The target was a tetrapyrrole methylase domain-containing protein from an unclassified Pseudonocardia, possibly just one domain of it. The site ran across several strands and the helices and loops around them, and the binder was a 65-residue minibinder with two helices.

Target sequence: MTQPVLQTTNTLVGVGVGPGDPELVTAEVADLLATAEVVFVPVTAQAETGRAERTVLYYAEAWRVDPVVVAPPGCGRAPDAAAVQVAAWFAAHPGSTAVFATSGDPSVHPVFGRLAASVRVLLGALDLRFVPGNRAVRGEAS

Starting binder: SKEKEERKKRLIESMKRRAKNFPIAIEIIAKNSKDKKEFKELIAEFISAFIYTNRYILKQLKKLS

Here is the predicted structure of the unmutated complex.
Amino acid sequence: MTQPVLQTTNTLVGVGVGPGDPELVTAEVADLLATAEVVFVPVTAQAETGRAERTVLYYAEAWRVDPVVVAPPGCGRAPDAAAVQVAAWFAAHPGSTAVFATSGDPSVHPVFGRLAASVRVLLGALDLRFVPGNRAVRGEAS
Amino acid sequence: SKEKEERKKRLIESMKRRAKNFPIAIEIIAKNSKDKKEFKELIAEFISAFIYTNRYILKQLKKLS
Repeated sequence: MTQPVLQTTNTLVGVGVGPGDPELVTAEVADLLATAEVVFVPVTAQAETGRAERTVLYYAEAWRVDPVVVAPPGCGRAPDAAAVQVAAWFAAHPGSTAVFATSGDPSVHPVFGRLAASVRVLLGALDLRFVPGNRAVRGEAS
Repeated sequence: SKEKEERKKRLIESMKRRAKNFPIAIEIIAKNSKDKKEFKELIAEFISAFIYTNRYILKQLKKLS
């Protein structure tokens, strides 16, 4: 028995927003931030506005941005409260796309990697994409 | 000040969204807990993070007032 074409395939996109000027993100990142149904931004226990949040708000309407309190690498358990929060969002919006903004490369980001794996376990299935914030540094290539 | 007001609105909407999704989160924990001990641990962790995030958001809103 096959699933319908419109089944609840959820997509989580890790997006690199970099530490630099918000205008320097790639066109693909800017488009994802502007159109995604929700943009999760990590916040720390220090209650600081993160660099990721600053860049995200340059492109995304504020009502689509959702803070997620994340544990430092190696400190949290999986699944954890952050993974439950993200999974609950997908359960309320089946078949949707969410962005998670990182200040670095999402493909090697330990917090995002753990979160994504935990969300996949909680939901049973999750499409995962990684979109870097910029190309390799061109001026420093040797 | 428009950026300040938009940030206040975002934080309030986040709190509302997280509260609306709270029962869904509890269902997810129940479905993904292998036994009663794990269920209690995940519930306690989730509630602690939920309260902590609410306190975080309230602190940010106070700074914007």

Nothing here was measured: structures and binding outcomes alike were computed. In the starting model, the binder's first helix ran from the target's Glu53 and Asp66 to a hydrophobic patch around Ala88 and Leu122, while its second helix lay against the target's Pro67, Val69, Arg77 and Ala81. Each trial began from the best design so far.

In trial 1, under Y52A, predicted binding was essentially unaffected. Tyr52, on the binder's second helix, had rested against the target's Ala45 and Val69 and hydrogen-bonded to the Ala45 backbone. Alanine hardly reached either, suggesting that those contacts were worth little in this pose. The starting design stayed.

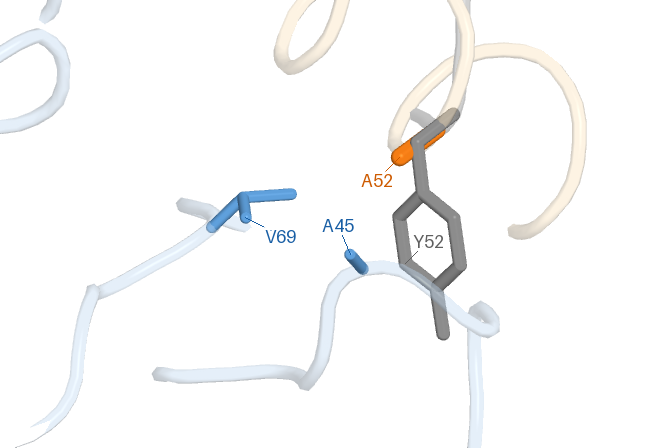
Y52A beside target Ala45 and Val69, with the old binder laid onto the new pose, the old side chain gray, the new one orange and target residues blue. Throughout, dashed lines are the polar contacts of just the one model drawn; the text goes by what most predictions agree on, which may be fewer bonds.

Given F46L in trial 2, the model expected greatly improved binding. Phe46, on the binder's second helix, had sat against target Ala81 and Val84, whereas leucine only grazed Ala81. The pose shifted: binder Leu11 met target Ala62 and Trp63, and binder Arg7 paired with target Glu61, although two polar links to target Asp66 went. Perhaps the ring had propped the binder away from a better fit. Leu46 was carried forward.

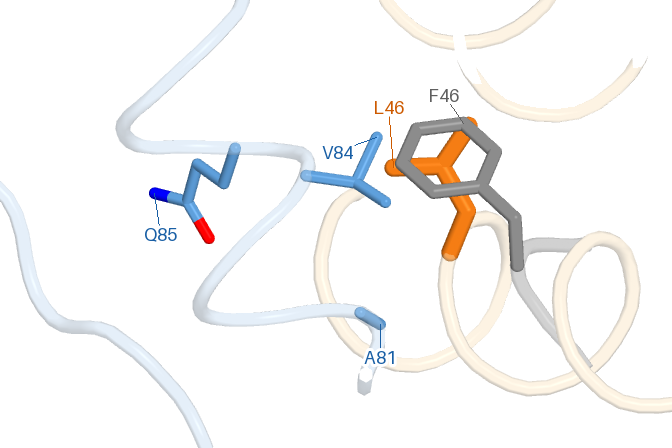
F46L with target Ala81, Val84 and Gln85.

If R10K+Q60W were made, trial 3 predicted, binding would improve. At binder position 10, lysine leaned on target Trp63 as arginine had. Near the end of the second helix, Gln60 had contacted target Ala62, and tryptophan reached Leu57 as well. Burying more hydrophobic surface may have outweighed the loss of binder Arg7's salt bridge, though neither mutation was tested alone. Both were kept.

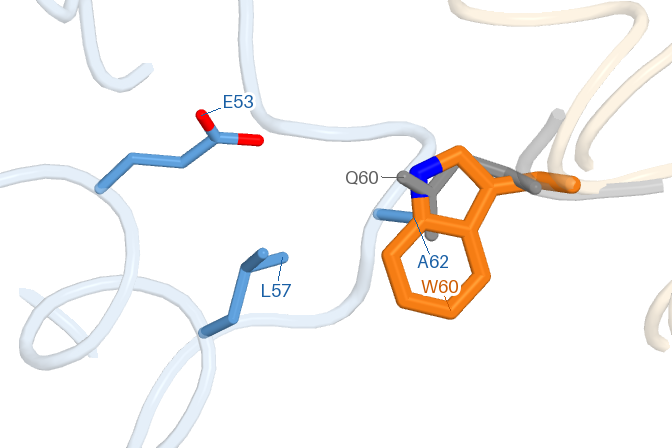
Q60W with target Glu53, Leu57 and Ala62.

With R7A+S14L in trial 4, predicted binding suffered. Both first-helix residues had touched target Trp63; Leu14 still did, but Ala7 made no lasting contact. Binder Leu11 also left Trp63, and binder Arg18 lost its hydrogen bond to the target's Val65 backbone. The first helix seemed less well seated, and the pair was dropped.

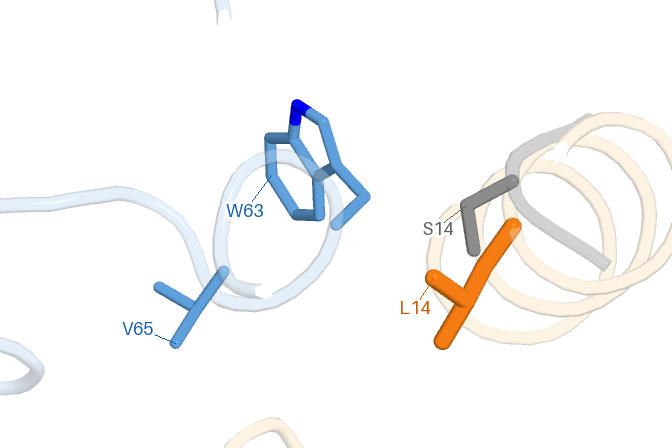
S14L with target Trp63 and Val65.

Between the A49P variant of trial 5 and the best design so far, the better predicted binder was the latter, by a wide margin. Binder Ala49 had only brushed target Val69 and Gln85. Proline pressed against target Pro67 and Val69, but the pose moved, and binder Arg7 and Leu11 came off target Trp63. Lacking a backbone amide hydrogen, proline may have distorted the second helix.

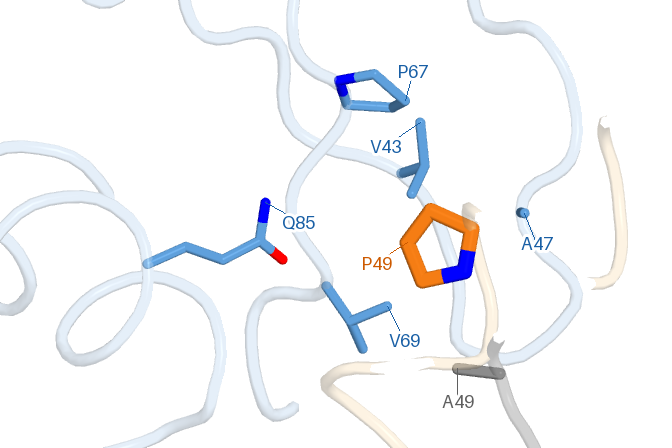
A49P near target Pro67, Val69 and Gln85, with the old binder laid onto the new pose.

Under N32H, in trial 6, computed binding was about the same. At the end of the binder's first helix, histidine lay against target Leu122 just as asparagine had, apparently offering that hydrophobic side chain nothing more. The mutation was not kept.

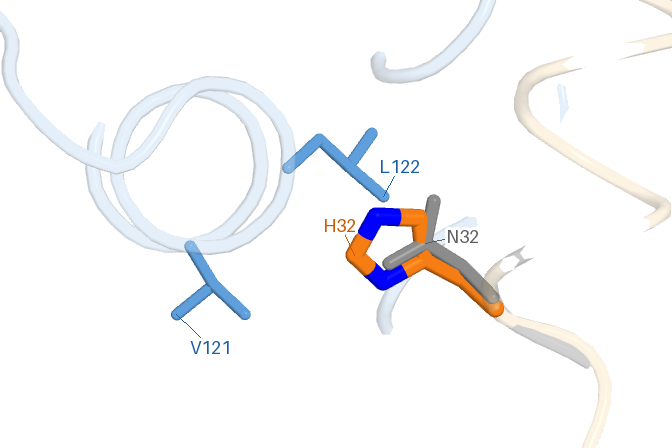
N32H with target Val121 and Leu122.

Given S14W in trial 7, the model expected diminished binding. Binder Ser14 had contacted target Trp63, and tryptophan added Ala62. As in trial 4, however, binder Leu11 lost target Trp63 and binder Arg18 lost its backbone hydrogen bond. The indole may have gained its contact at its neighbours' expense, and serine stayed.

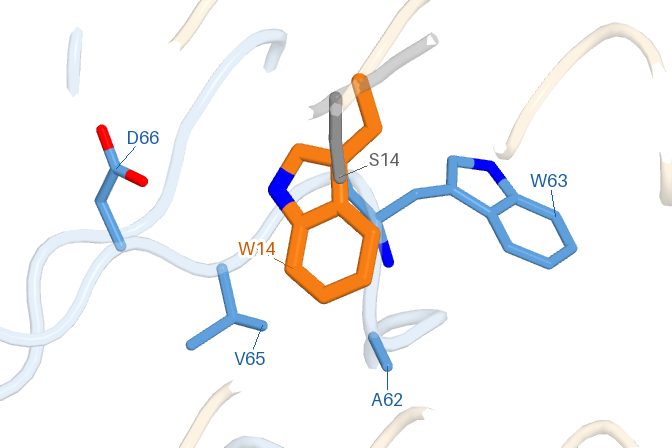
S14W with target Ala62, Trp63, Val65 and Asp66.

Were N32H+S33A made, as in trial 8, binding would be expected to change little. Binder His32 again took over the contact with target Leu122, while position 33, in the binder's loop, had no consistent partner as either serine or alanine. Neither mutation was adopted.

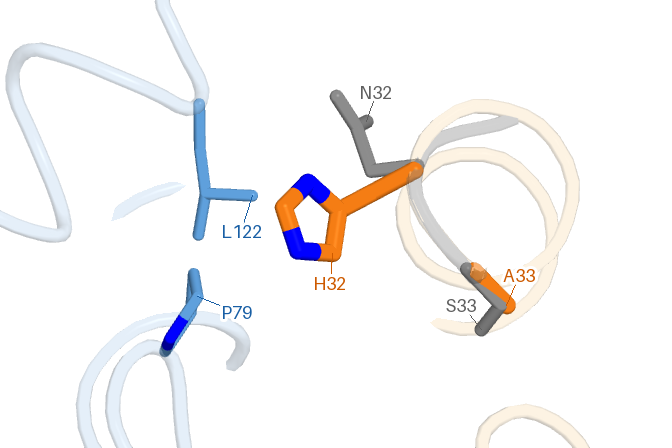
N32H+S33A with target Pro79 and Leu122.

As for I24F+E41L in trial 9, predicted binding was largely unaffected. On the first helix, phenylalanine kept Ile24's contacts with target Ala88 and Ala92 and added Ala91. On the second, leucine gave up Glu41's salt bridge to target Arg77. A gain may have offset a loss, or neither mattered much; even binder Arg18's backbone hydrogen bond went without net cost. The pair was set aside.

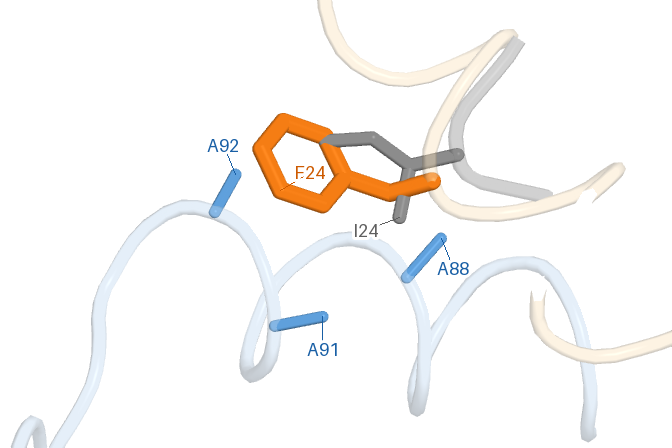
I24F with target Ala88, Ala91 and Ala92.

Of the two designs in trial 10, the I24R+E45Y variant and the best design so far, the latter was predicted to bind far better. Binder Arg24 brought a charge onto target Ala88, Ala91 and Ala92, a nonpolar patch that had accepted isoleucine and phenylalanine. Binder Glu45 had formed a salt bridge with target Arg77 and a hydrogen bond to the Ala81 backbone; tyrosine merely lay against target Ala78 and Ala81. Either change could have done the damage.

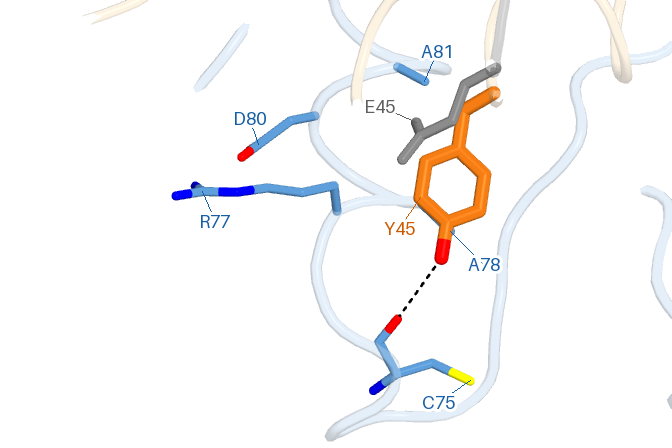
E45Y with target Arg77, Ala78, Asp80 and Ala81.

In trial 11, under K31A, modelled binding stayed about level. Neither lysine nor alanine at this first-helix position held a contact with the target, so there was presumably little to lose. The binder retained Lys31.

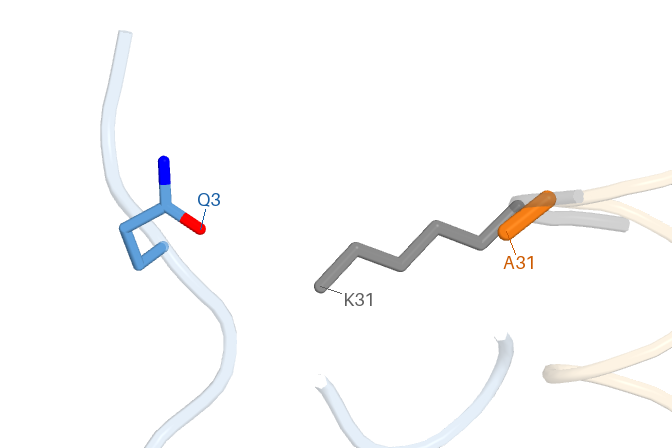
K31A with target Gln3.

Given R17E+Y52A in trial 12, the model expected improved binding. Binder Arg17 had bonded to the target's Trp63 backbone and paired with Asp66; glutamate instead hydrogen-bonded to target His93. Binder Tyr52 had covered target Val43, Ala47 and Pro67, while alanine touched Ala45. Binder Ala49 now met target Val69, and binder Tyr56 met Val43, as though the second helix had settled closer. Y52A alone had been neutral, but in an earlier pose, so the credit could not be assigned. Both mutations went forward.

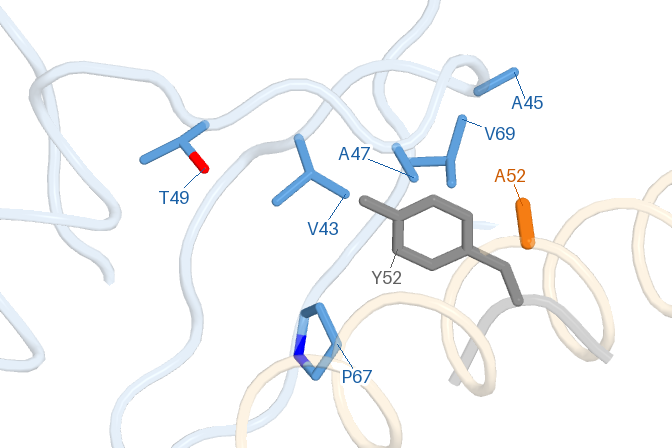
Y52A with target Val43, Ala45, Ala47 and Pro67.

If K10R+Y56V were made, trial 13 predicted, binding would be much the same. Either basic residue at binder position 10 rested on target Trp63. Binder Tyr56 had hydrogen-bonded to the target loop at Thr44 and Glu48; valine could not, but stayed against target Val43, Ala47 and Pro67. Binder Lys59 lost its polar links too, so nonpolar contact may have sufficed here. The variant was not taken up.

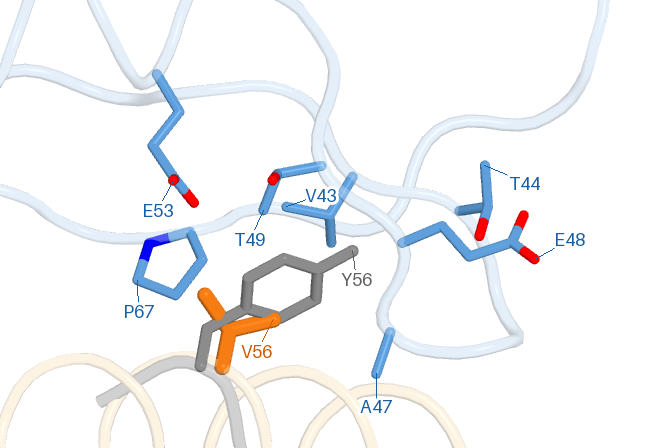
Y56V with target Val43, Thr44, Ala47, Glu48 and Pro67.

With L11M+R18I in trial 14, predicted binding suffered badly. Methionine preserved binder Leu11's contacts with target Ala62 and Trp63. Isoleucine still touched target Asp66, but could supply neither binder Arg18's salt bridge to it nor the hydrogen bond to the target's Val65 backbone. Leaving a carboxylate against a hydrocarbon seemed the likelier cause, although methionine could not be cleared. Both were discarded.

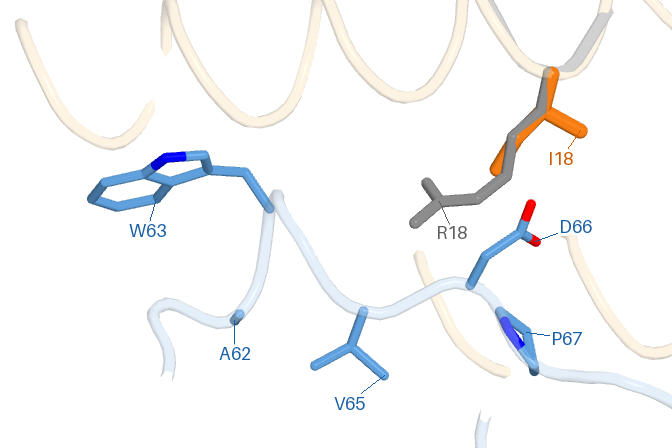
R18I with target Trp63, Val65 and Asp66.

Between the K10Y+W60V variant of trial 15 and the best design so far, the prediction strongly favored the latter. Binder Trp60 had by now spread over target Glu53, Leu57, Ala62, Val65 and Pro67, hydrogen-bonding to Glu53; valine held on to none of them. Binder Tyr10 added target Ala62 and Val65 to lysine's contact with Trp63, but binder Leu11 and Ser14 came away from Trp63. An uncovered patch and a crowded first helix may both have contributed.

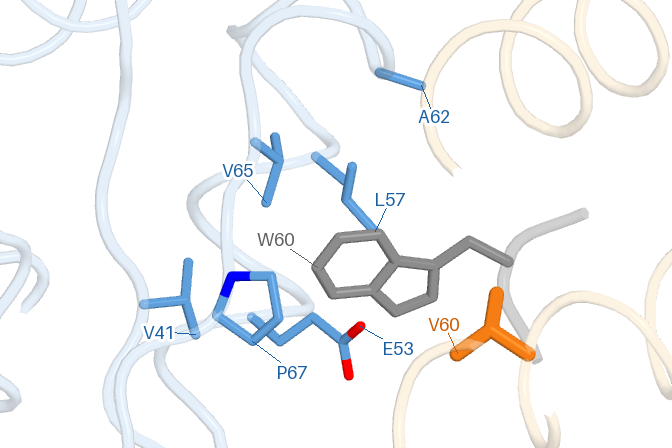
W60V with target Glu53, Leu57, Ala62, Val65 and Pro67.

Under R18N+W60M, in trial 16, computed binding was worse. Binder Asn18, short and neutral, scarcely reached arginine's former partner, target Asp66. Binder Met60 kept only target Ala62 from the tryptophan's broad footprint. A restored salt bridge between binder Arg7 and target Glu61 apparently could not compensate, and the pair was dropped.

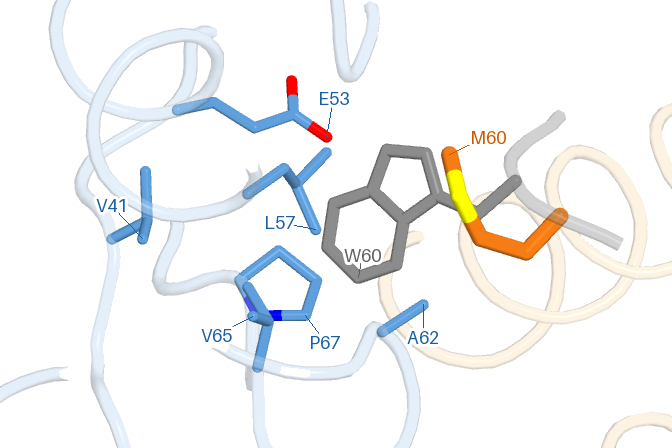
W60M with target Glu53, Leu57 and Ala62.

Given S14L+W60Y in trial 17, the model expected roughly unaltered binding. Binder Tyr60 covered less than tryptophan but kept the hydrogen bond to target Glu53 and the contact with Leu57, suggesting that an aromatic donor was enough. Binder Leu14 touched target Trp63 as serine had, this time without dislodging binder Leu11, so leucine there was not invariably harmful. Neither mutation was kept.

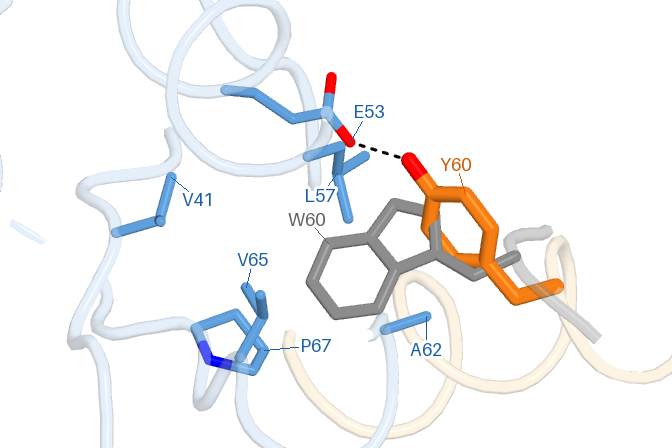
W60Y with target Glu53, Leu57 and Ala62.

Were W60N made, as in trial 18, binding would be expected to weaken. Asparagine only skimmed target Glu53 and gave up the tryptophan's hydrophobic contacts, while binder Tyr56 lost its hydrogen bonds to target Thr44. This single mutation suggested that a donor without the reach and surface of a ring was insufficient. The binder kept Trp60.

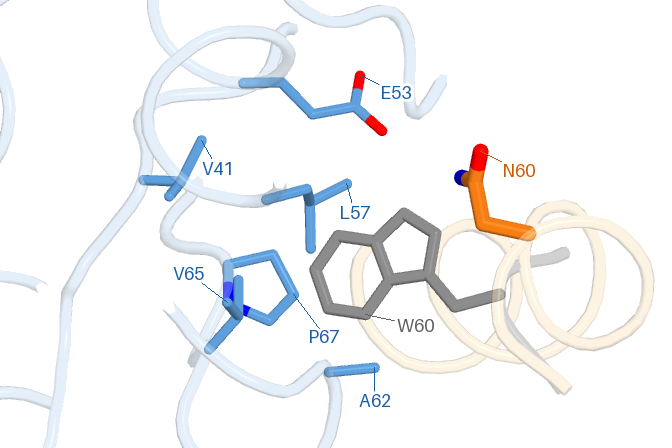
W60N with target Glu53, Leu57, Ala62 and Pro67.

As for L42A+A49L in trial 19, predicted binding fell sharply. Binder Leu42 had lain against target Arg77 and Asp80, whereas alanine touched Pro79. Binder Leu49 kept alanine's contact with target Val69 and added Ala81. Meanwhile binder Glu41 lost its salt bridge to target Arg77, and binder Glu45 its bond to the Ala81 backbone. Removing bulk at one position and adding it at the other may have unseated the second helix. Both were rejected.

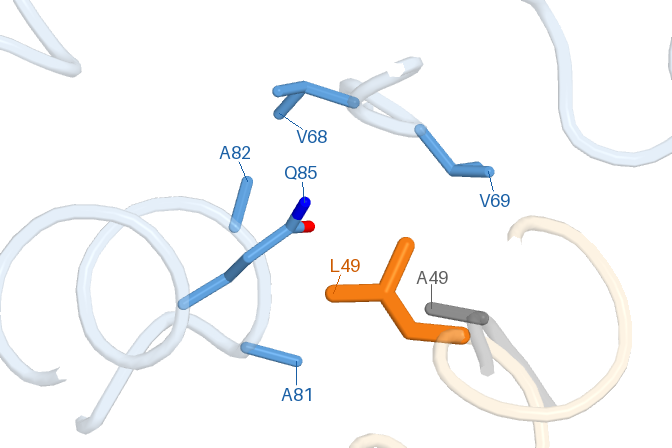
A49L with target Val69, Ala81 and Gln85.

The best design overall came from trial 12. It carried R10K+R17E+F46L+Y52A+Q60W, had a confidently modelled interface, and was predicted to bind far better than the start.

Final binder: SKEKEERKKKLIESMKERAKNFPIAIEIIAKNSKDKKEFKELIAELISAFIATNRYILKWLKKLS

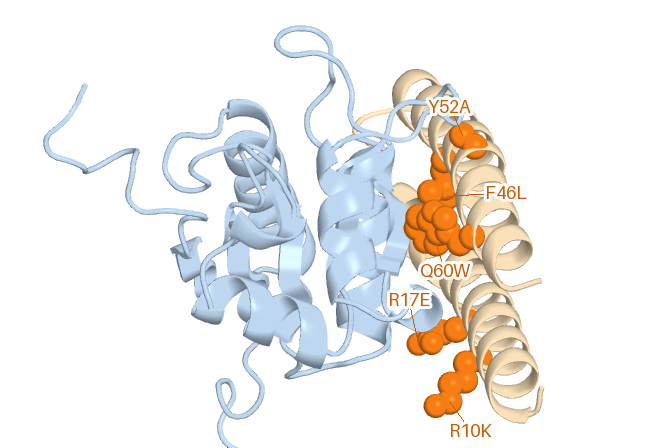
The whole final complex, with the target pale blue, the binder pale orange and side chains that differ from the start as orange spheres.

On the binder's second helix, the predictions favored an aromatic hydrogen-bond donor at position 60, tryptophan or tyrosine, reaching target Glu53 and Leu57. The middle of that helix did best with modest side chains: leucine rather than phenylalanine at 46, the clearest single gain, and alanine at 49 and 52. Binder Glu45 and Leu42 held the target's Arg77 region, though their value was inferred only from paired mutations. Binder position 56 accepted tyrosine or valine.

On the first helix, the predictions favored Arg18 against target Asp66 and the Val65 backbone, Leu11 against target Ala62 and Trp63, and a hydrophobic residue at 24 over target Ala88 and Ala92. Binder Glu17, facing target His93, belonged to a successful pair. Binder Ile28 and Ile29 covered the patch around target Val84 but were never varied, while the changes at binder positions 31 to 33 made little difference.

The clearest things to avoid in the binder, by these predictions, were proline at 49, tryptophan at 14 and asparagine at 60. Paired mutations also warned, less directly, against an aliphatic residue at 60, a charge at 24, added bulk at 49, and giving up the charged side chains at 18 and 45.